# Binding a strand edge on a YokE-like PH domain

An exposed β-strand poses a chemical problem. Its backbone offers hydrogen bonds, but water can satisfy those too, so a binder must also cover the greasy side chains nearby and accommodate the charges around them. Our example is a YokE-like PH domain-containing protein from Desulfitobacterium, possibly one domain of a longer chain, and a 74-residue minibinder. Every structure and outcome here is a computed prediction, with no experimental measurement behind it.

The target sequence: MQEQIDLIERSLLKGEKLLAVGASFPDPTEQVYVTDKRIIVQKIKGFNSTKKEIPLSAIGSVNKKFTLFHGGTLQIVASNDSATVEKIPLDVLQEVKRIIDELLNQPVQDDSVLQQAPLPEQITVNCPGCGATNIK

The starting binder: QKLKAASFKLNYREKDSNGNEITVRYFAYYVNGKATYFFVATRYKSDEDAKIAEKLKKKARKEAEKLVEEAKAQ

The predicted pose of the binder on its target:
Amino acid sequence: MQEQIDLIERSLLKGEKLLAVGASFPDPTEQVYVTDKRIIVQKIKGFNSTKKEIPLSAIGSVNKKFTLFHGGTLQIVASNDSATVEKIPLDVLQEVKRIIDELLNQPVQDDSVLQQAPLPEQITVNCPGCGATNIK
Amino acid sequence: QKLKAASFKLNYREKDSNGNEITVRYFAYYVNGKATYFFVATRYKSDEDAKIAEKLKKKARKEAEKLVEEAKAQ
């Protein structure tokens, strides 16, 4: 998996930042990469691979869902395209969804500043986990 | 034929020169000799913040790899 992350990072555009990585577990054959410009979904099946790139501006919705047979699932719906990644660990799925929502719903913070519109009351709260966490 | 599994969640934080907090959440999953790592970072825009995020990712990865190796030794 780390080799694929390294390849994706080297393939990014100038100034493009990789913000999140998620994948299926225990076999990371379905992968999602979130940048500040796009979402990249890569699926590896034997010798074949597919790669789908969806600009953030094209995304209509991003949904998370859990089912018995597909596990934690991320669904990305865009104007002329869609992508899914299945079997993502739930805590990773929640964090990946959160950063995508922030990218889609946050007004562009640029030097122009004074654009503020009423936002829908949807706040993703990153609560410190109830699990054991090693922070130093 | 014992199934060995572990998971670790690491949070690293550092402020930039303007007081903005950069956070990296790093996840490590280990099942029977296989380790997988994921991360999520705070959205950031500046080159300073990108350097901080990269430093935090490397620190988190190093610690996560150490924890996985300790879990393997059990």

In the starting model, the binder's third strand pairs with the target's strand through backbone hydrogen bonds, binder F39 to target V21 and binder A41 to target L19. Binder F27, Y29 and F38 cover a neighboring surface that includes target F25, P89 and V92. At the rim, binder R25 and K34 form salt bridges with target E95 and D27. We compare each mutant with the running best, beginning with this design.

## The paired strand and the surface around target F25

For F39W, the predicted binding outlook is positive. Binder F39 lies against target L18 and V21. Tryptophan keeps those contacts and the backbone bond to V21, and extends over L19 and A20. Its larger ring probably shields more of this nonpolar stretch from water. Binder R43 also gains a hydrogen bond to the backbone of target E102. This mutant becomes the running best.

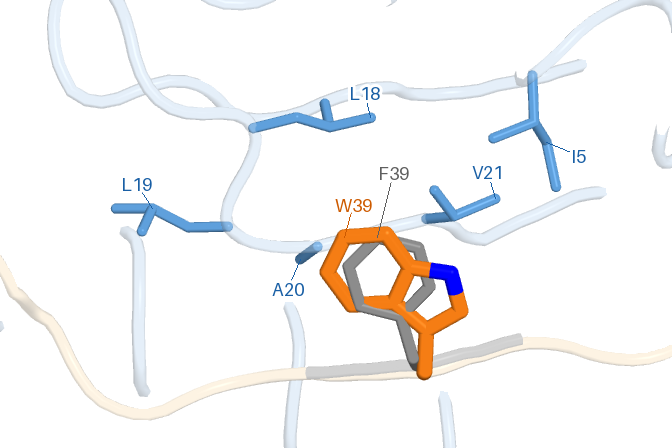
F39W beside target I5 and L18 to V21, with the old side chain gray, the new one orange and target residues blue. Throughout, dashed lines are the polar contacts of just the one model drawn; a bond that most other predictions lack is treated as absent in the text.

Grafting Y29E+V31A+W39F+E54Q onto the running best is predicted to loosen its grip. Binder position 39 gives up target L19 and A20, and glutamate at 29 no longer reaches target V92. A31 still meets target F25, while Q54 removes a like-charge encounter with target E9. The binder repositions and loses the salt bridge from its D47 to target K17. Undoing the tryptophan plausibly contributes, but we cannot apportion the loss. We keep the running best.

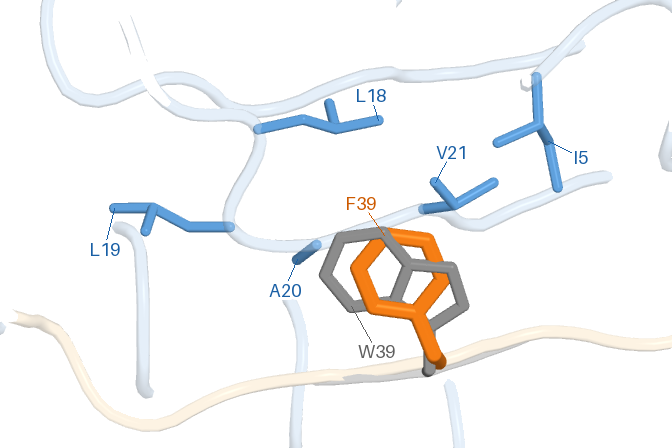
W39F near target I5 and L18 to V21, with the old binder overlaid on the new pose.

If the binder takes on T36E, its engagement with the target is predicted to be greatly enhanced. Threonine here on the third strand touches only target F25. The longer glutamate also lies along M1 and P28 and hydrogen-bonds to the backbone of M1. It seems to suit this spot by offering a hydrocarbon stem for packing and a polar tip for bonding. As the binder resettles, its K34 regains the salt bridge with target D27, and its Y44 bonds to the backbone of target L18. We carry T36E forward with F39W.

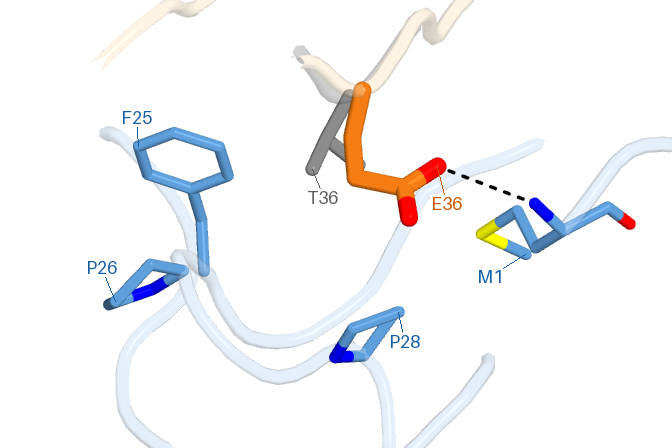
T36E with target M1, F25, P26 and P28, the old binder superimposed on the new pose.

The modelled outcome of Y29V is a large loss of engagement. From the binder's second strand, tyrosine spans target F25, P89 and V92, whereas valine reaches only F25 and P89. Binder V31 also loses target P26, and binder E36 loses its bond to target M1. Being hydrophobic is apparently not enough here without the reach of the larger side chain. Tyrosine stays.

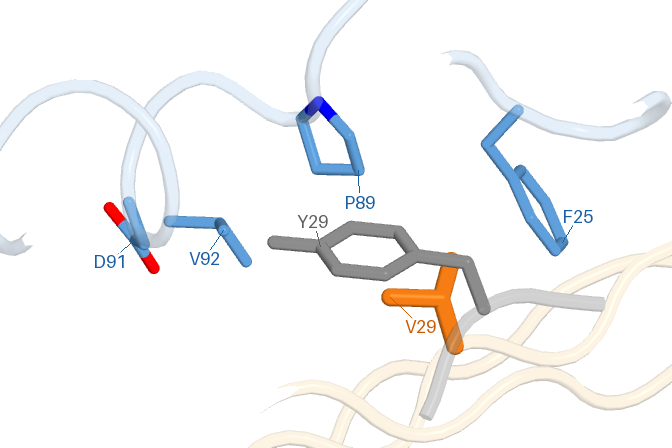
Y29V among target F25, P89, D91 and V92.

## The end of the paired strand and the binder's periphery

The A41F variant is likely to bind about as well as the running best. Binder position 41 keeps its backbone bond to target L19, and the new ring adds side-chain contact there. However, the binder moves, and its W39 trades target L18, L19 and A20 for I5. Gains and losses may cancel, and we retain alanine.

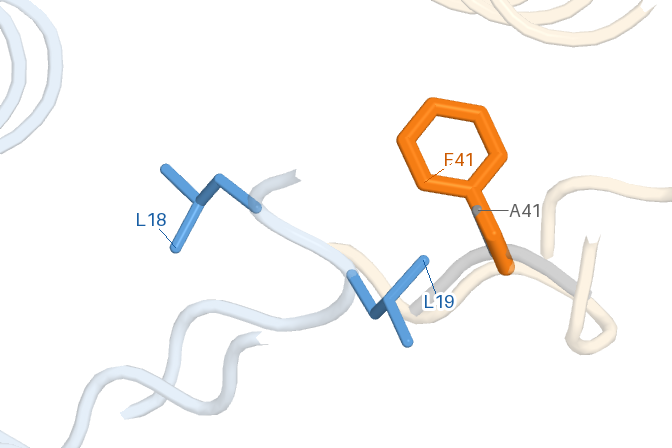
A41F next to target L18 and L19.

The predicted effect of A6L on binding is unfavorable. Alanine on the binder's first strand only grazes target N134, near the end of the chain. Leucine finds no lasting partner, and the binder sits differently. Such a faint contact hardly explains the loss. We leave A6 in place.

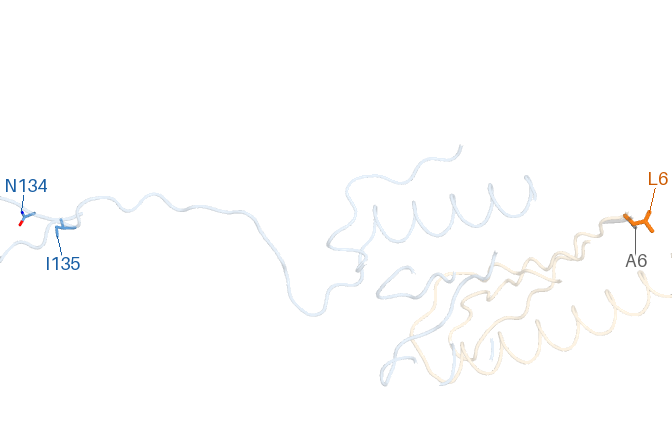
A6L with target N134 and I135.

For R43K, the binding outlook is likely neutral. In the loop after the binder's third strand, arginine rests against target L103, and lysine touches both L103 and E102. Binder Y44 loses its bond to target L18 as the complex adjusts. Either long, positive side chain appears acceptable, and we keep arginine.

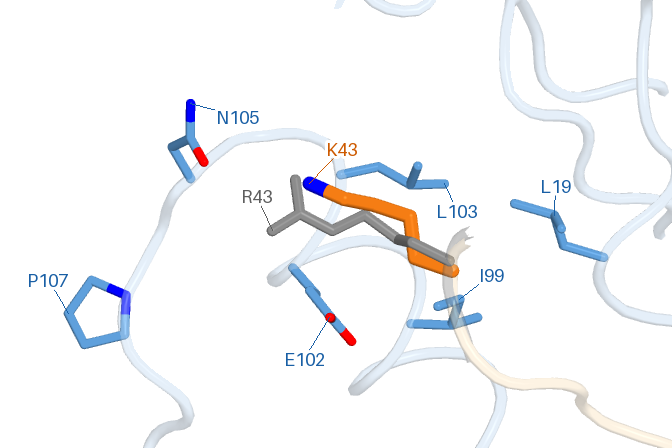
R43K near target L19, I99, E102 and L103.

Grafting Q74M onto the running best leaves its predicted grip essentially unchanged. This is the binder's C-terminal residue, and although the binder moves, neither side chain makes persistent contact with the target. Methionine presumably has nothing to bury itself against, and we do not adopt it.

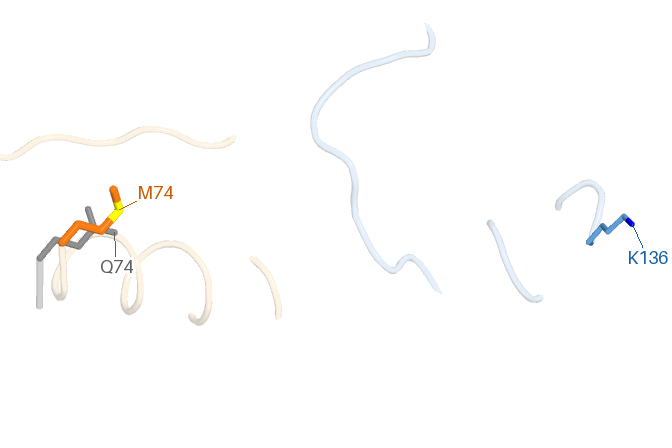
Q74M with target K136.

If the binder takes on A6Y, its engagement will likely be impaired. Like leucine, tyrosine loses the faint touch on target N134, gains no stable replacement for it and alters the binder's placement. Bulk at position 6 may disturb the binder's own structure, though the contacts cannot establish that. Alanine remains.

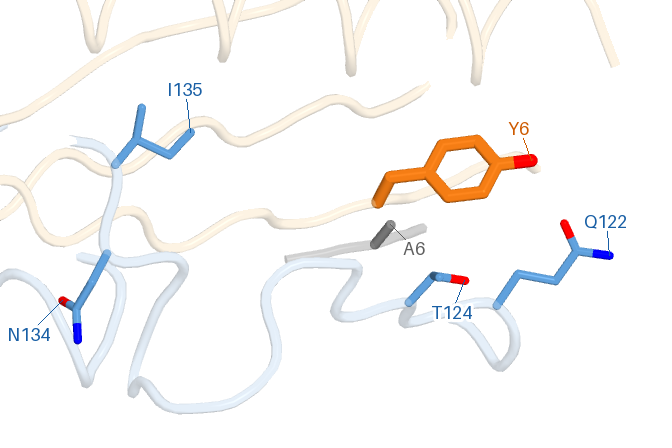
A6Y with target Q122, T124, N134 and I135.

The computed outcome of L10Y is a large loss of engagement. Leucine on the binder's first strand has no regular contact with the target, yet with tyrosine the binder cannot be placed reliably at all. An effect on the binder's fold is possible, but there are no trustworthy new contacts to interpret. We keep L10.

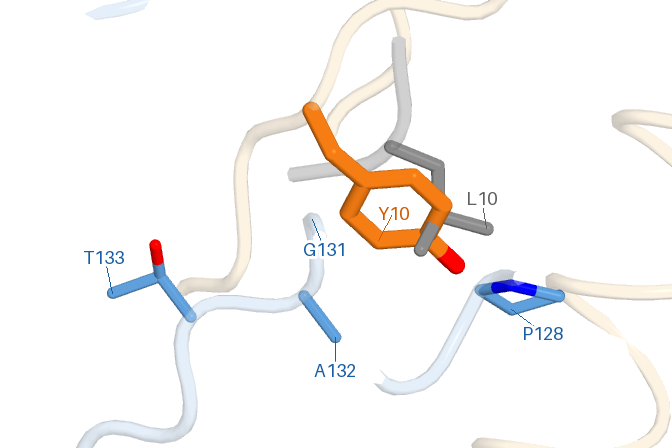
L10Y overlaid on the earlier design's pose, with target P128, G131, A132 and T133.

The A41V variant is expected to bind about as avidly as the running best. Valine, like phenylalanine, keeps the backbone bond and adds contact with target L19. The binder shifts, its Y44 loses the bond to target L18, and its D47 and A50 leave target K17. Extra contact with L19 again brings no net benefit, so the running best stands.

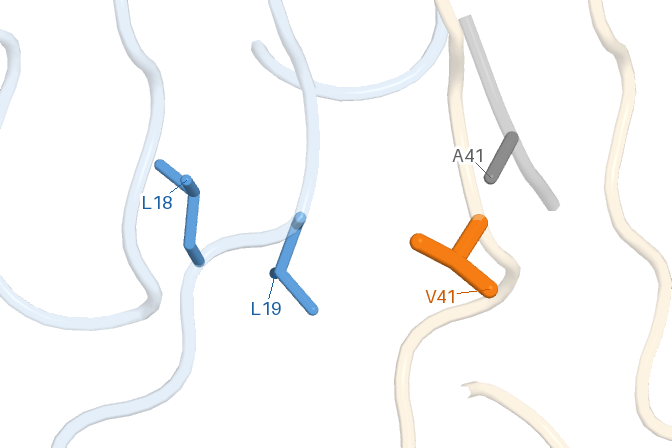
A41V beside target L18 and L19.

F8H has no appreciable predicted effect on binding. Neither ring at this position on the binder's first strand holds on to the target. The more polar histidine is tolerated despite a change in placement, but offers no reason to replace F8.

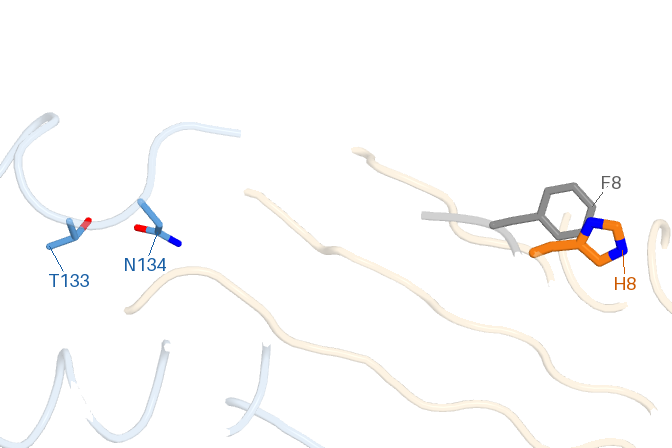
F8H with target T133 and N134.

## Both flanks of the paired strand

For N11D+V31S+A41Q+Y44P, the predicted binding outlook is positive. On the binder's first strand, D11 loses a glancing contact with target V125. On the second, S31 keeps target F25 but releases P26. Q41 preserves the backbone bond and lies against target L19, which binder R43 now touches too. P44 keeps target K17 while giving up L19 and the bond to L18, and binder D47 and A50 lose K17.

The listed contacts do not readily explain this gain. Proline might stiffen the loop, and glutamine can cover a leucine while keeping its tip in water, but no replacement here is tested alone. The whole set enters the running best.

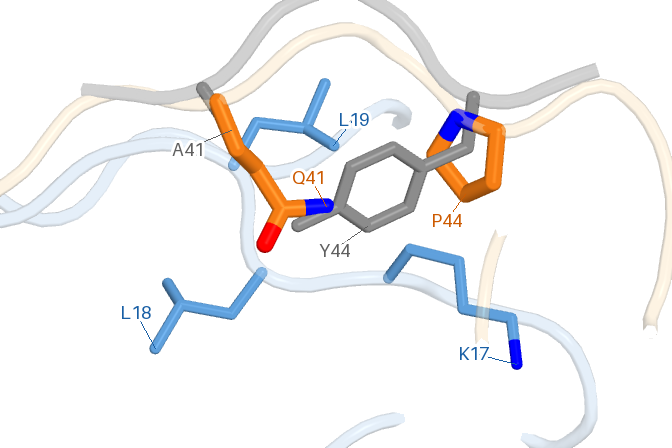
Y44P and A41Q alongside target K17, L18 and L19.

Grafting Y29F onto the running best leaves its modelled grip about the same. Phenylalanine covers target F25, P89 and V92 just as tyrosine does. The binder adjusts, moving its R25 away from the like charge of target R98. Set beside valine, this suggests that the ring matters and the hydroxyl is dispensable. We stay with tyrosine.

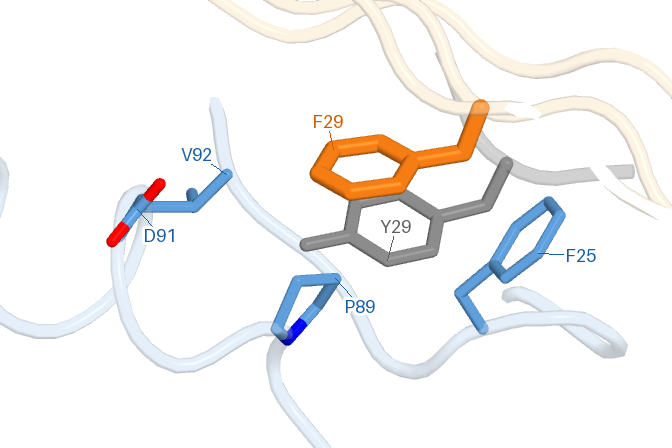
Y29F among target F25, P89, D91 and V92.

If the binder takes on A5E, its engagement will likely be preserved. Neither residue at this first-strand position has a consistent target partner. The binder moves and its F38 picks up target P89, without a net predicted benefit. We keep alanine.

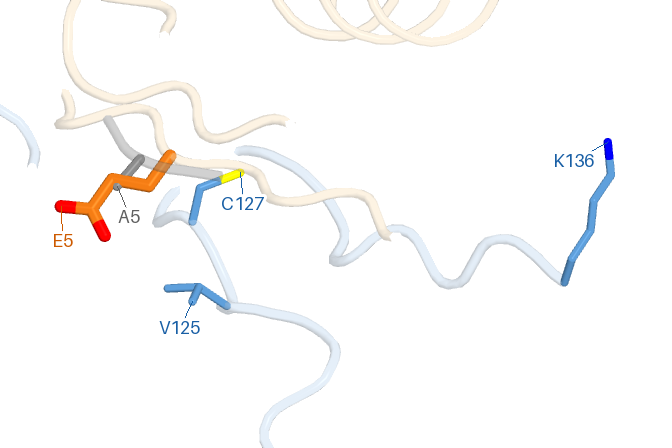
A5E with target V125, C127 and K136.

The predicted outcome of L10Y+Y29H+Y30H+E36F is a large loss of engagement. Binder F36 still covers target M1, F25 and P28, but its ring cannot make glutamate's hydrogen bond to M1. The salt bridge between binder K34 and target D27 also disappears. H29 loses target V92, as valine and glutamate did. H30 only brushes target F25, like the tyrosine before it, and Y10 stays out of the interface. L10Y is damaging even alone, so we cannot assign this loss to position 29 or 36. None of these replacements is kept.

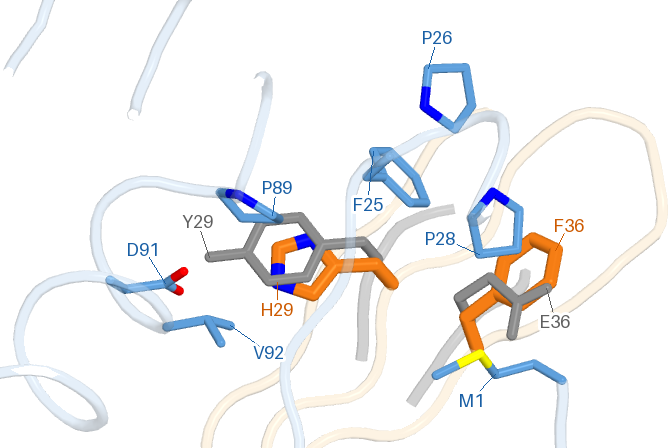
E36F and Y29H with target M1, F25, P26, P28, P89, D91 and V92.

The A5Y variant is likely to bind about as well as the running best. Where binder A5 has no lasting contact, tyrosine just skims target F25 in a repositioned complex. That is apparently too little to matter, and alanine stays.

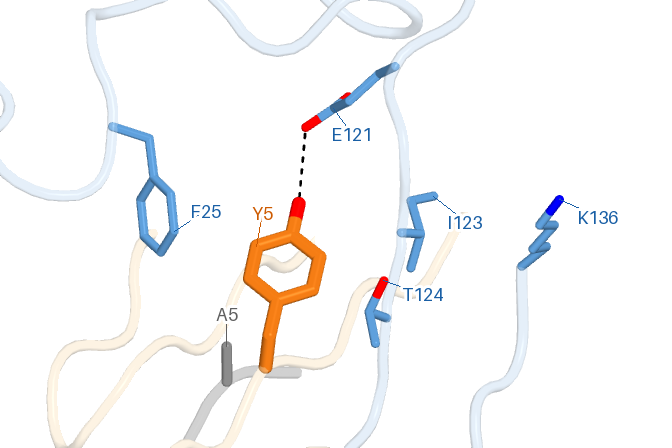
A5Y with target F25, E121, I123, T124 and K136.

The computed effect of F27R on binding is neutral. Phenylalanine on the binder's second strand lies across target D91, V92 and E95. With some movement of the binder, arginine keeps V92, loses E95 and forms a salt bridge with D91. Charge pairing seems to compensate for lost ring contact on this partly acidic surface. We retain phenylalanine.

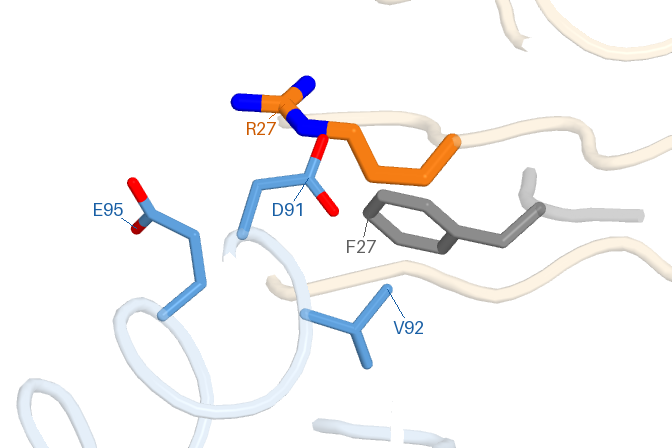
F27R facing target D91, V92 and E95.

## What this target wants

The best design overall carries N11D+V31S+T36E+F39W+A41Q+Y44P. It is predicted to bind far better than the starting binder, with a confidently modelled interface.

Its sequence: QKLKAASFKLDYREKDSNGNEITVRYFAYYSNGKAEYFWVQTRPKSDEDAKIAEKLKKKARKEAEKLVEEAKAQ

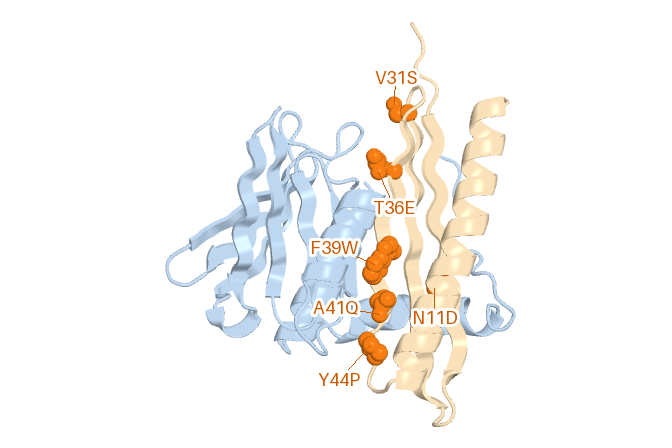
The final complex, with the target pale blue, the binder pale orange and side chains that differ from the start as orange spheres.

The predictions favor a binder strand paired with target L19 and V21, with tryptophan at binder position 39 spreading across target L18 to V21. Binder F38 and V40 supply further nonpolar contact, though neither is varied here. At binder 36, they favor glutamate, which both covers the surface near target F25 and bonds to the backbone of M1. At binder 29, they favor tyrosine or phenylalanine, large enough to span target F25, P89 and V92.

The margins appear more forgiving. Binder 27 accepts phenylalanine or arginine, 43 accepts arginine or lysine, and 41 tolerates varied side chains while its backbone bond persists. In the final model, binder R25, K34 and R43 pair with target E95, D27 and D36. Binder D11, S31, Q41 and P44 are supported only as a set.

The predictions argue against shrinking binder 29, adding bulk at 6 or putting tyrosine at 10, even though 6 and 10 have little or no contact with the target. Extra hydrophobic surface at binder 5, 41 or 74 brings no predicted gain by itself.